# A Three-Helix Minibinder on a Monooxygenase Surface

## The surface being covered

The patch of target that this binder covers is mixed in character. Tryptophan and other hydrophobic side chains offer broad, greasy contact, while acidic residues and arginines sit close by and offer charge and hydrogen bonds. The target is a bacterial antibiotic biosynthesis monooxygenase, and the binder is a 92-residue minibinder built from three helices.

Target sequence: MSEPTASSERPAPPVGSVVRLWHGWVETVNKDEYIAYMDRSGMAGYRETPGNRGAYIMSRDHEDGRSTIVTVSYWESFDAIRAFAGDEIDRARFYPEDDQFLVDREWIVTHYTVGA

Starting binder sequence: MKIEPGNYAVYVKGNEVVLADIKTGKPIVFKFSSKKEIRAFLKENLKVVQKELLKPSSDEIINAVMKSGLEKEEARKAFRQILKIVDELQRQ

Computed backbone of the complex, before any changes:
Amino acid sequence: MSEPTASSERPAPPVGSVVRLWHGWVETVNKDEYIAYMDRSGMAGYRETPGNRGAYIMSRDHEDGRSTIVTVSYWESFDAIRAFAGDEIDRARFYPEDDQFLVDREWIVTHYTVGA
Amino acid sequence: MKIEPGNYAVYVKGNEVVLADIKTGKPIVFKFSSKKEIRAFLKENLKVVQKELLKPSSDEIINAVMKSGLEKEEARKAFRQILKIVDELQRQ
């Protein structure tokens, strides 16, 4: 039986986990650089936070030369998110470098509870 | 009408847009006849409003709104409302 493991399959987040979702928009030519930046900054910060169960960046290219960037993060609870973001969890937080990349952005972060 | 930058918590209450000084809560009030007029005013000043909302922490904004005359839960609601309005107007 192979012991390495299990890294070829990830467990689904349990029902009751909280998903934190944000959208931003960049020029497609800058997409890969922005994703790399976010992965080593905001996403790394999420992954280091107690109660985080994963953080991912997804993208979709559009014909007009823009791309949608989506960040998705999974959390054990709203309390874990509040420990990171404070009581106003819906406020999107930005670093100065985001202004170099974002042509548009969500100012509200949305949260969903995993139902299945 | 034109909002000058000045380190404000910007929010809507009834038919008013209020600029509450972040430090003191002292309000500057713009009065309107309808929600449609408020949204037009905020759209016209969107870049300044966005700028004013980026700088302070959420706690600083909530505090300033409270000092300008709202109770805590009202202030939290007003903060979420202005973020939502800015979000919507940016998409138009």
């Amino acid at each position: 039986m192979s012991e390495p493991t299990a890294s070829s399959e990830r467990p689904a987040p349990p029902v009751g986990s909280v998903v934190r979702l944000w959208h931003g928009w960049v020029e497609t030519v800058n997409k890969d650089e922005y994703i790399a930046y976010m992965d080593r900054s905001g996403m790394a910060g999420y992954r280091e936070t107690p109660g985080n169960r994963g953080a991912y960046i997804m993208s979709r290219d559009h014909e007009d030369g823009r791309s949608t960037i989506v960040t998705v993060s999974y959390w054990e609870s709203f309390d874990a998110i509040r420990a990171f973001a404070g009581d106003e969890i819906d406020r999107a937080r930005f670093y100065p470098e985001d202004d170099q990349f974002l042509v548009d952005r969500e100012w509200i972060v949305t949260h969903y509870t995993v139902g299945a | 009408m034109k909002i000058e930058p000045g380190n404000y918590a910007v929010y809507v209450k009834g038919n008013e847009v209020v600029l509450a000084d972040i430090k003191t809560g002292k309000p500057i009030v713009f009065k309107f006849s309808s929600k449609k007029e408020i949204r037009a005013f905020l759209k016209e000043n969107l870049k300044v409003v966005q700028k004013e909302l980026l700088k302070p922490s959420s706690d600083e904004i909530i505090n300033a709104v409270m000092k300008s005359g709202l109770e805590k839960e009202e202030a939290r609601k007003a903060f979420r409302q202005i973020l939502k309005i800015v979000d919507e107007l940016q998409r138009q």

On the target, the patch includes W25, E88, D90, R91, F94, D104, R105, E106, W107 and I108. The binder's helix 1 leans on W107, helix 2 meets E88 and R91, and helix 3 runs across most of the rest. Both chains have a residue 90 and a residue 91, so the text says which chain is meant.

Structures and outcomes alike are computed: they reflect predicted interface quality, and no experiment stands behind them.

Each variant is compared with the reference, the best design so far. A variant predicted to be better becomes the new reference; otherwise the reference stays.

## The middle of helix 3

Problem: Are F to L at position 79, I to F at position 82 and D to Q at position 87 likely to strengthen binding?

Solution: No, together they probably weaken it, and by a large margin. In the reference, F79 packs against target E88 and R91, and D87 packs on W107 and hydrogen-bonds to its backbone. I82 makes no consistent contact with the target. The variant has no reliable predicted placement, so its new contacts can't be read. One possible reason is that F is larger than I and fits poorly at position 82, but the three replacements are not separated. The reference stays.

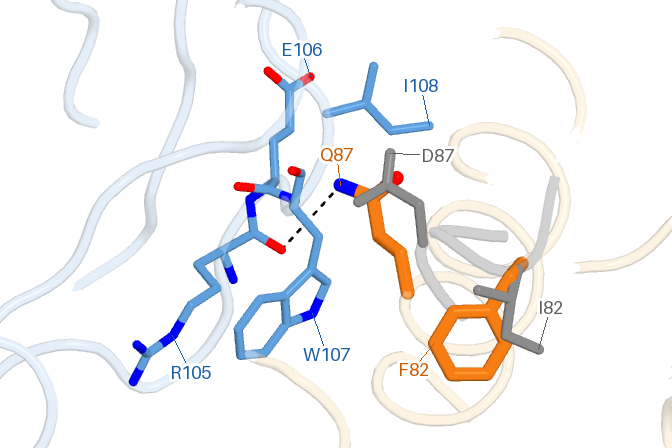
D87Q and I82F beside target R105, E106, W107 and I108, with old side chains gray, new ones orange and target residues blue. Each close-up shows one of several predicted models, with close polar atoms joined by dashes; a bond that most other predictions lack is treated as absent in the text.

Problem: Gain, loss or no change from F to M at position 79?

Solution: A predicted gain, and a plain one. F79 packs on target E88 and R91; M79 keeps only E88. The neighbours shift too: R80 trades its salt bridge with E88 for one with D90, and L83 now also packs on W107. M is not aromatic and is slimmer than F, which may give these neighbours room. As the only replacement, it earns the credit, and M79 joins the reference.

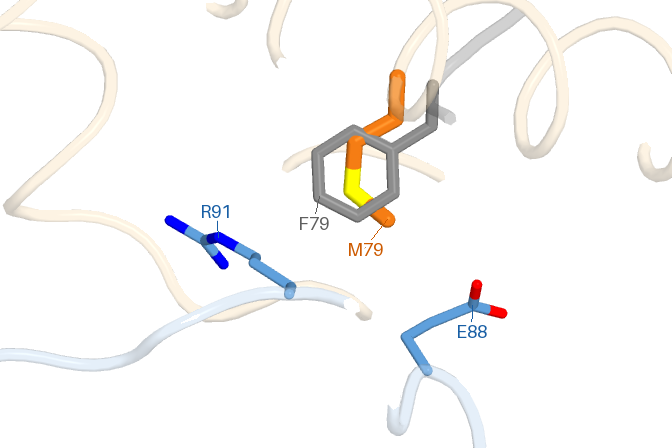
F79M beside target E88 and R91.

Problem: Is binding to the target preserved in the variant with R to F at position 80 and K to A at position 84?

Solution: No, it's predicted to be greatly reduced. R80 packs on target D90 and forms a salt bridge with it, while K84 only grazes I108. The model gives no dependable position for the variant. F80 is bulky and aromatic, which may suit this spot poorly, though the pair can't be split. The reference is unchanged.

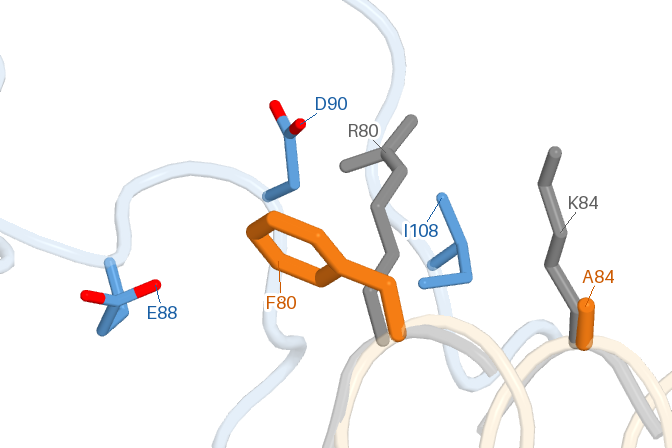
R80F and K84A, laid onto the earlier design's pose, beside target E88, D90 and I108.

## Helix 2 beside helix 3

Problem: Is the variant with I to S at position 62, L to Y at position 83 and K to L at position 84 predicted to be the better binder here?

Solution: No, predicted far worse. I62, on helix 2, packs on target E88. L83, on helix 3, touches R91, W107 and I108, and K84 has its slight contact with I108. None of the replacements can be placed with confidence. Y is larger than L and may not fit among the three target residues around position 83, but the other two replacements could share the blame. The reference carries on as before.

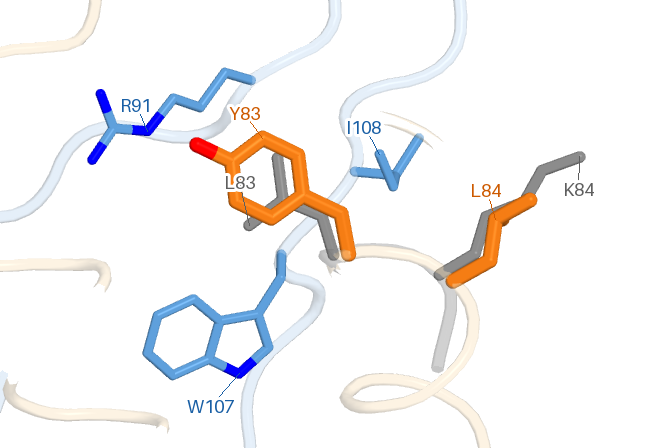
L83Y and K84L, laid onto the earlier design's pose, beside target R91, W107 and I108.

Problem: Are S to Q at position 58 and D to E at position 87 likely to strengthen binding?

Solution: No, they probably weaken it severely. S58 packs on target E88 and hydrogen-bonds to R91. D87 packs on E106 and W107, and its side chain hydrogen-bonds to the backbone of W107 and I108. The variant's pose is too uncertain to show what survives. Q is much larger than S and may crowd the space at position 58; E keeps D's charge but is longer. Neither effect is isolated, and the reference stays.

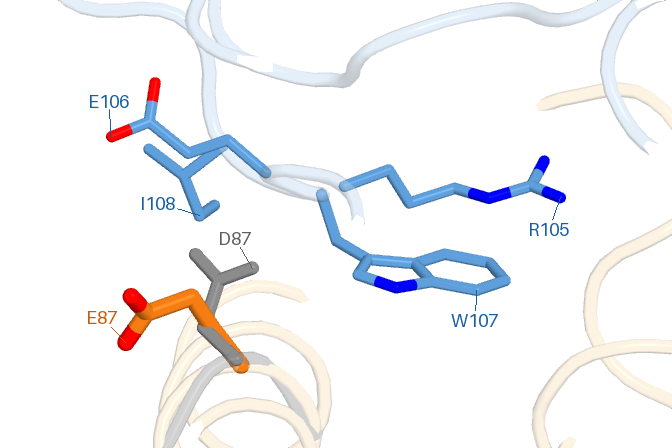
D87E, laid onto the earlier design's pose, beside target R105, E106, W107 and I108.

## The ends of helices 1 and 3

Problem: Gain, loss or no change from K to R at position 55 with Q to M at position 90?

Solution: A large predicted loss. K55 has no consistent target contact, and R keeps its positive charge. Q90 is far busier: it hydrogen-bonds to target D104 and W107, packs on D104, and reaches the backbone of R105 with its side chain. M lacks Q's polar amide, so the likely reason is the loss of those hydrogen bonds. The model finds no convincing pose to confirm it. The reference remains.

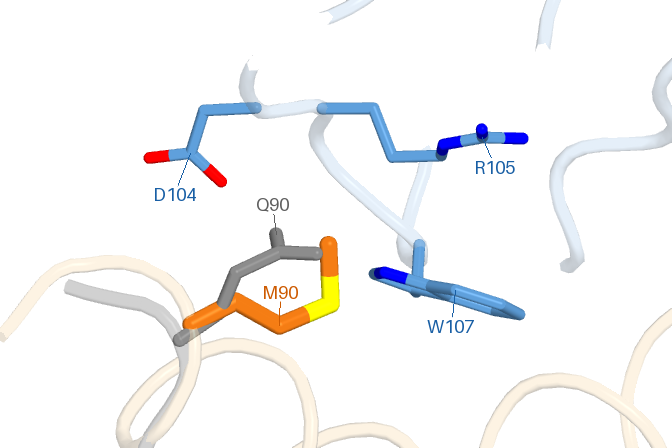
Q90M, laid onto the earlier design's pose, beside target D104, R105 and W107.

Problem: Is binding to the target preserved in the variant with L to F at position 53 and L to V at position 54?

Solution: No, it's predicted to be much reduced. L53 contributes a hydrogen bond from its own backbone to target R91, and L54 packs on F94 and W107. V is smaller than L and may fill that hydrophobic contact less well, while F is larger than L at position 53. With no trustworthy pose, the two effects can't be told apart. The reference holds.

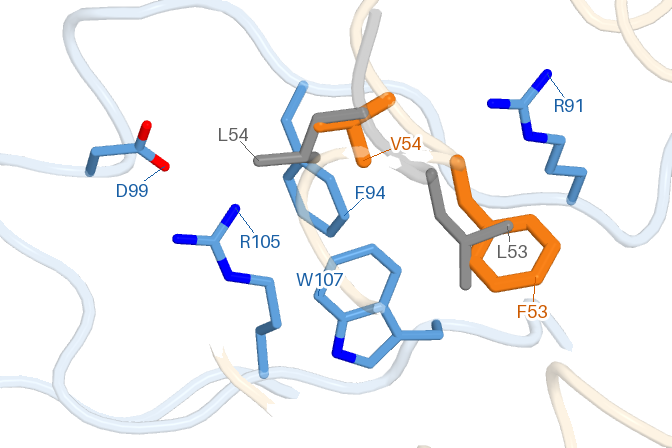
L54V and L53F, laid onto the earlier design's pose, beside target R91, F94, D99, R105 and W107.

## Around the acidic residues E88 and D90

Problem: Is the variant with S to D at position 58, M to F at position 79 and K to E at position 84 predicted to be the better binder here?

Solution: No, predicted far worse. S58 touches target E88 and R91, M79 packs on E88, and K84 only brushes I108. The variant's placement is unreliable. D58 would put a negative charge near the negative E88, a plausible source of repulsion, although R91 is also close. F79 also undoes an earlier gain. The reference keeps S58, M79 and K84.

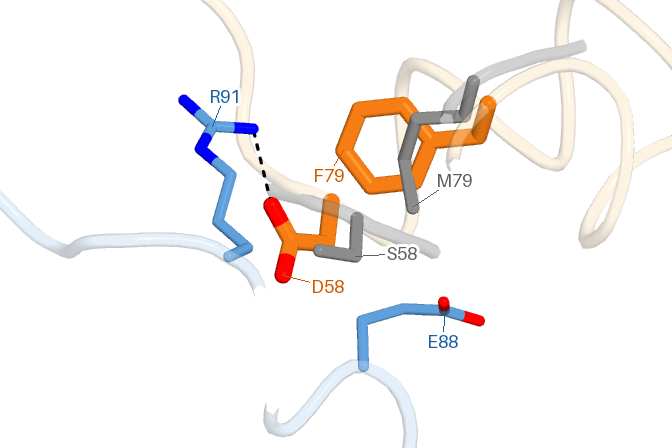
S58D and M79F beside target E88 and R91.

Problem: Is R to Q at position 76 likely to strengthen binding?

Solution: No, it's probably neutral. R76 packs on target E88 and forms a salt bridge with it; Q76 makes a hydrogen bond to E88 instead. Meanwhile R80 leaves D90 and forms a salt bridge with E88. That new charge pairing may offset the one lost at position 76. With no predicted advantage, the replacement is not carried forward, and R76 stays.

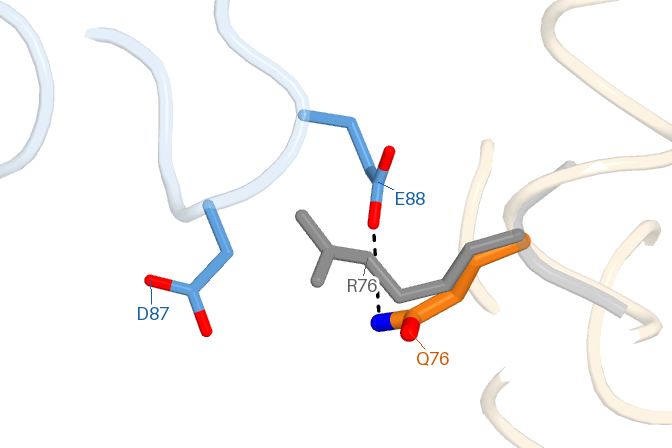
R76Q beside target D87 and E88.

Problem: Gain, loss or no change from K to E at position 84 with D to Q at position 87?

Solution: A plain predicted gain. E84 packs on target I108, where K84 made only slight contact. Q87 keeps every contact of D87: E106 and W107 by packing, and the backbone of W107 and I108 by hydrogen bonds. R80 also begins to pack on I108. Q is uncharged but still polar, which probably lets it keep those hydrogen bonds. The credit belongs to the pair, and both enter the reference.

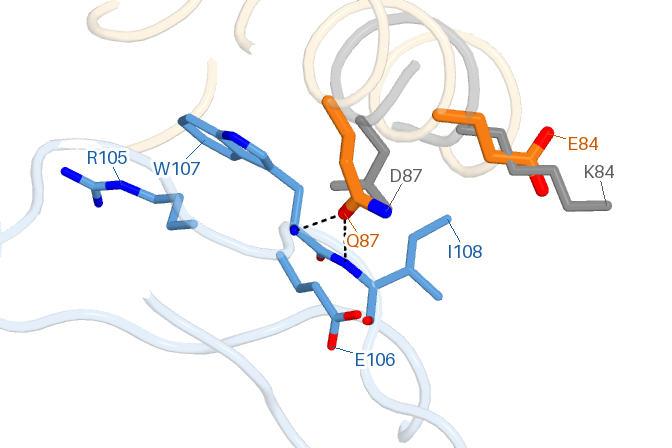
D87Q and K84E beside target R105, E106, W107 and I108.

## The far end of helix 3

Problem: Is binding to the target preserved in the variant with L to W at position 83 and Q to R at position 90?

Solution: No, it's predicted to be greatly reduced. L83 packs on target R91, W107 and I108, and Q90 holds its hydrogen bonds to D104, W107 and the backbone of R105. No firm pose emerges for the variant. Both newcomers are larger than what they replace, so crowding is a reasonable guess, but not a demonstrated one. The reference stays.

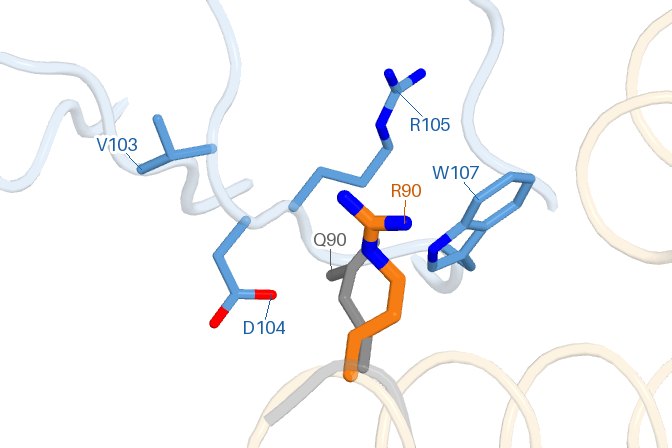
Q90R, laid onto the earlier design's pose, beside target V103, D104, R105 and W107.

Problem: Is the variant with I to R at position 62 and R to L at position 91 predicted to be the better binder here?

Solution: No, predicted far worse. I62 packs on target E88. The binder's R91 packs on target W25 and forms a salt bridge with D104. L91 has no charge to pair with D104, which probably costs something, but R62 changes at the same time and the pose is unclear. The reference is kept.

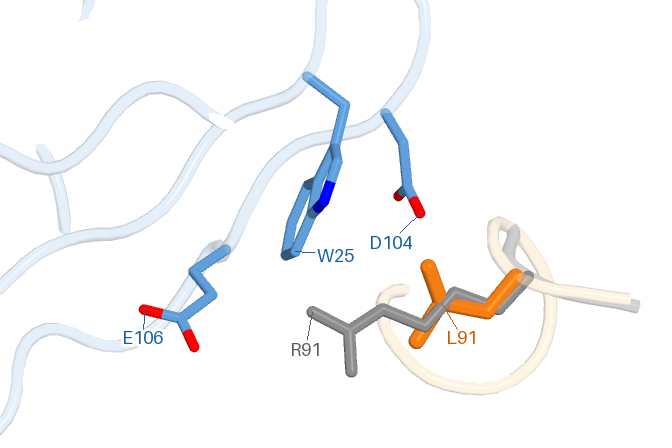
R91L, laid onto the earlier design's pose, beside target W25, D104 and E106.

## Across all three helices

Problem: Are L to E at position 53, M to K at position 79 and L to D at position 83 likely to strengthen binding?

Solution: No, they probably weaken it heavily. L53 gives its backbone hydrogen bond to target R91, M79 packs on E88 and R91, and L83 packs on R91, W107 and I108. All three replacements bring charge to uncharged positions. At position 83, a charged D is a likely mismatch for the hydrophobic W107 and I108. The variant can't be placed confidently, so the shares stay unknown, and the reference stands.

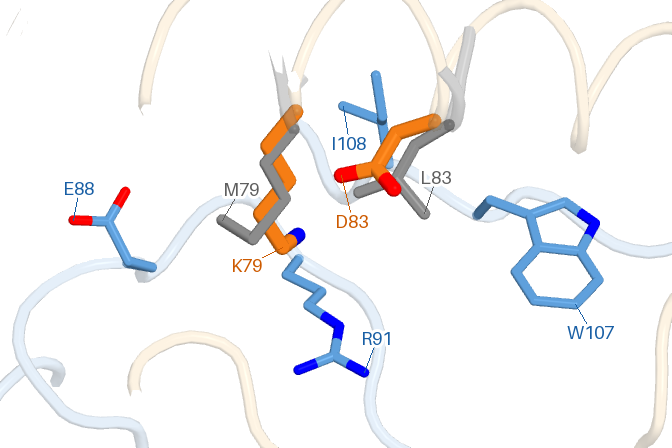
L83D and M79K, laid onto the earlier design's pose, beside target E88, R91, W107 and I108.

Problem: Gain, loss or no change from I to N at position 62, R to H at position 76 and V to F at position 86?

Solution: A large predicted loss. I62 and R76 both pack on target E88, R76 with a salt bridge as well, and V86 packs on W107. Q at position 76 was tolerated, so losing that salt bridge alone seems a poor explanation. F86 is much larger than V and may crowd W107, but without a dependable pose this remains a guess. The reference is unchanged.

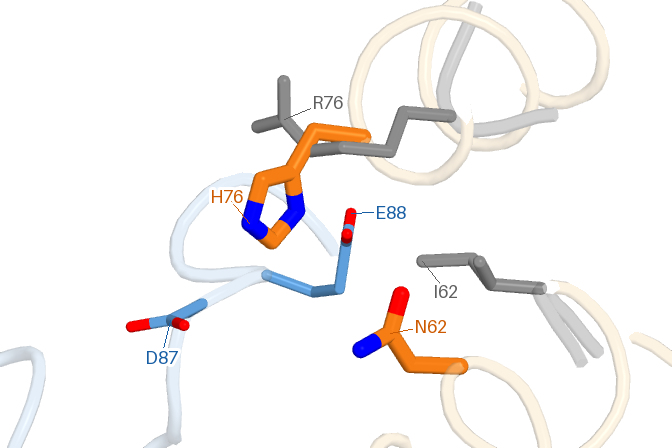
R76H and I62N beside target D87 and E88.

## Helix 1, the loop and position 80

Problem: Is binding to the target preserved in the variant with L to F at position 54 and R to V at position 80?

Solution: No, it's predicted to be much reduced, even though some contacts grow. F54 keeps target F94 and W107 and adds Y95 and P96. V80, however, only skims I108, where R80 packed on both D90 and I108 and formed a salt bridge with D90. V is probably too short to replace that reach. More contact at position 54 does not rescue the pair, and the reference stays.

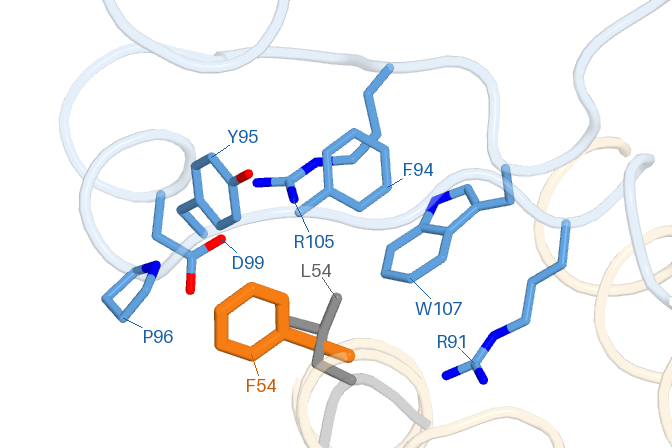
L54F beside target R91, F94, Y95, P96, D99, R105 and W107.

Problem: Is the variant with P to H at position 56, R to M at position 80 and Q to R at position 81 predicted to be the better binder here?

Solution: Yes, predicted better, by a plain margin. H56, in the loop, keeps the backbone hydrogen bond to target R91 that P56 made. M80 gives up the salt bridge with D90 but still packs on D90 and I108, probably because M is long enough to reach both. Position 81 has no consistent target contact before or after. L53 now packs on W107. The three replacements share the credit, and all become part of the reference.

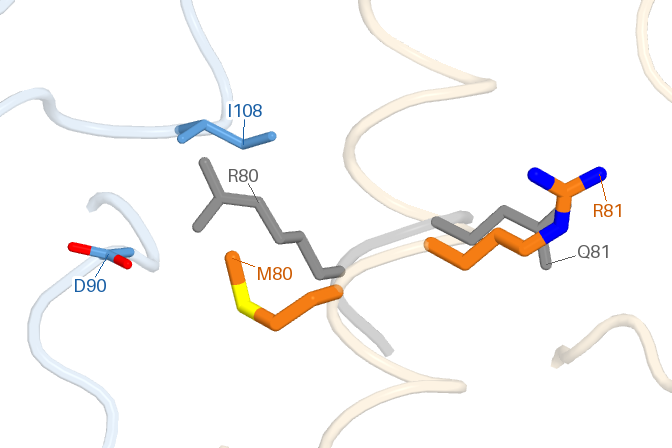
R80M and Q81R beside target D90 and I108.

## The finished interface

This last reference is the best design overall, and its predicted improvement over the starting binder is large. It carries P56H, F79M, R80M, Q81R, K84E and D87Q.

Final binder sequence: MKIEPGNYAVYVKGNEVVLADIKTGKPIVFKFSSKKEIRAFLKENLKVVQKELLKHSSDEIINAVMKSGLEKEEARKAMMRILEIVQELQRQ

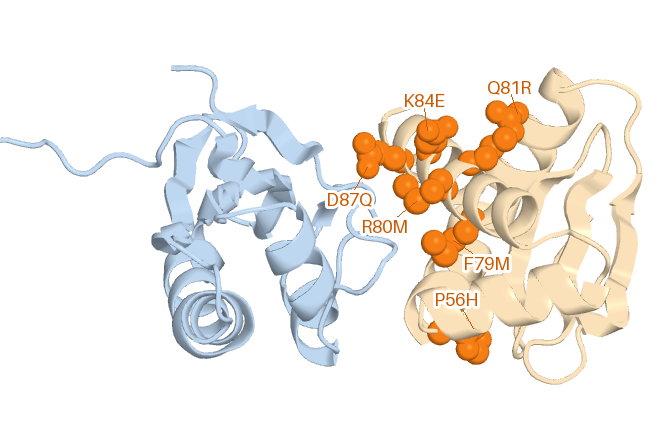
The whole final complex, with the target pale blue, the binder pale orange and the side chains that differ from the start shown as orange spheres.

## What this target wants from a binder

The predictions favor a hydrophobic centre framed by well-matched polar contacts. L54 and L83 supply the centre, against target F94, W107 and I108, with V86 adding contact to W107. Larger, smaller or charged replacements at these positions appear only in losing variants, always in company, so keeping the originals is the cautious choice.

On helix 3, M at position 79 has the clearest support, since it beat F on its own. M80 sits in a winning group and shows that the salt bridge to D90 is not essential, provided contact with D90 and I108 remains. E84 and Q87 won as a pair; both also appear in losing groups, so their neighbours matter.

At the far end, the predictions favor polar Q90 for its hydrogen bonds around D104, W107 and R105, and positive R91 on the binder for D104. Near E88, small S58 and hydrophobic I62 look worth keeping, while position 76 accepts either R or Q.

What to avoid, as far as these grouped results allow, is extra bulk or charge in the tight hydrophobic contacts, and the loss of hydrogen bonding at position 90. Extra contact alone is no guarantee of a better predicted binder, as F54 shows.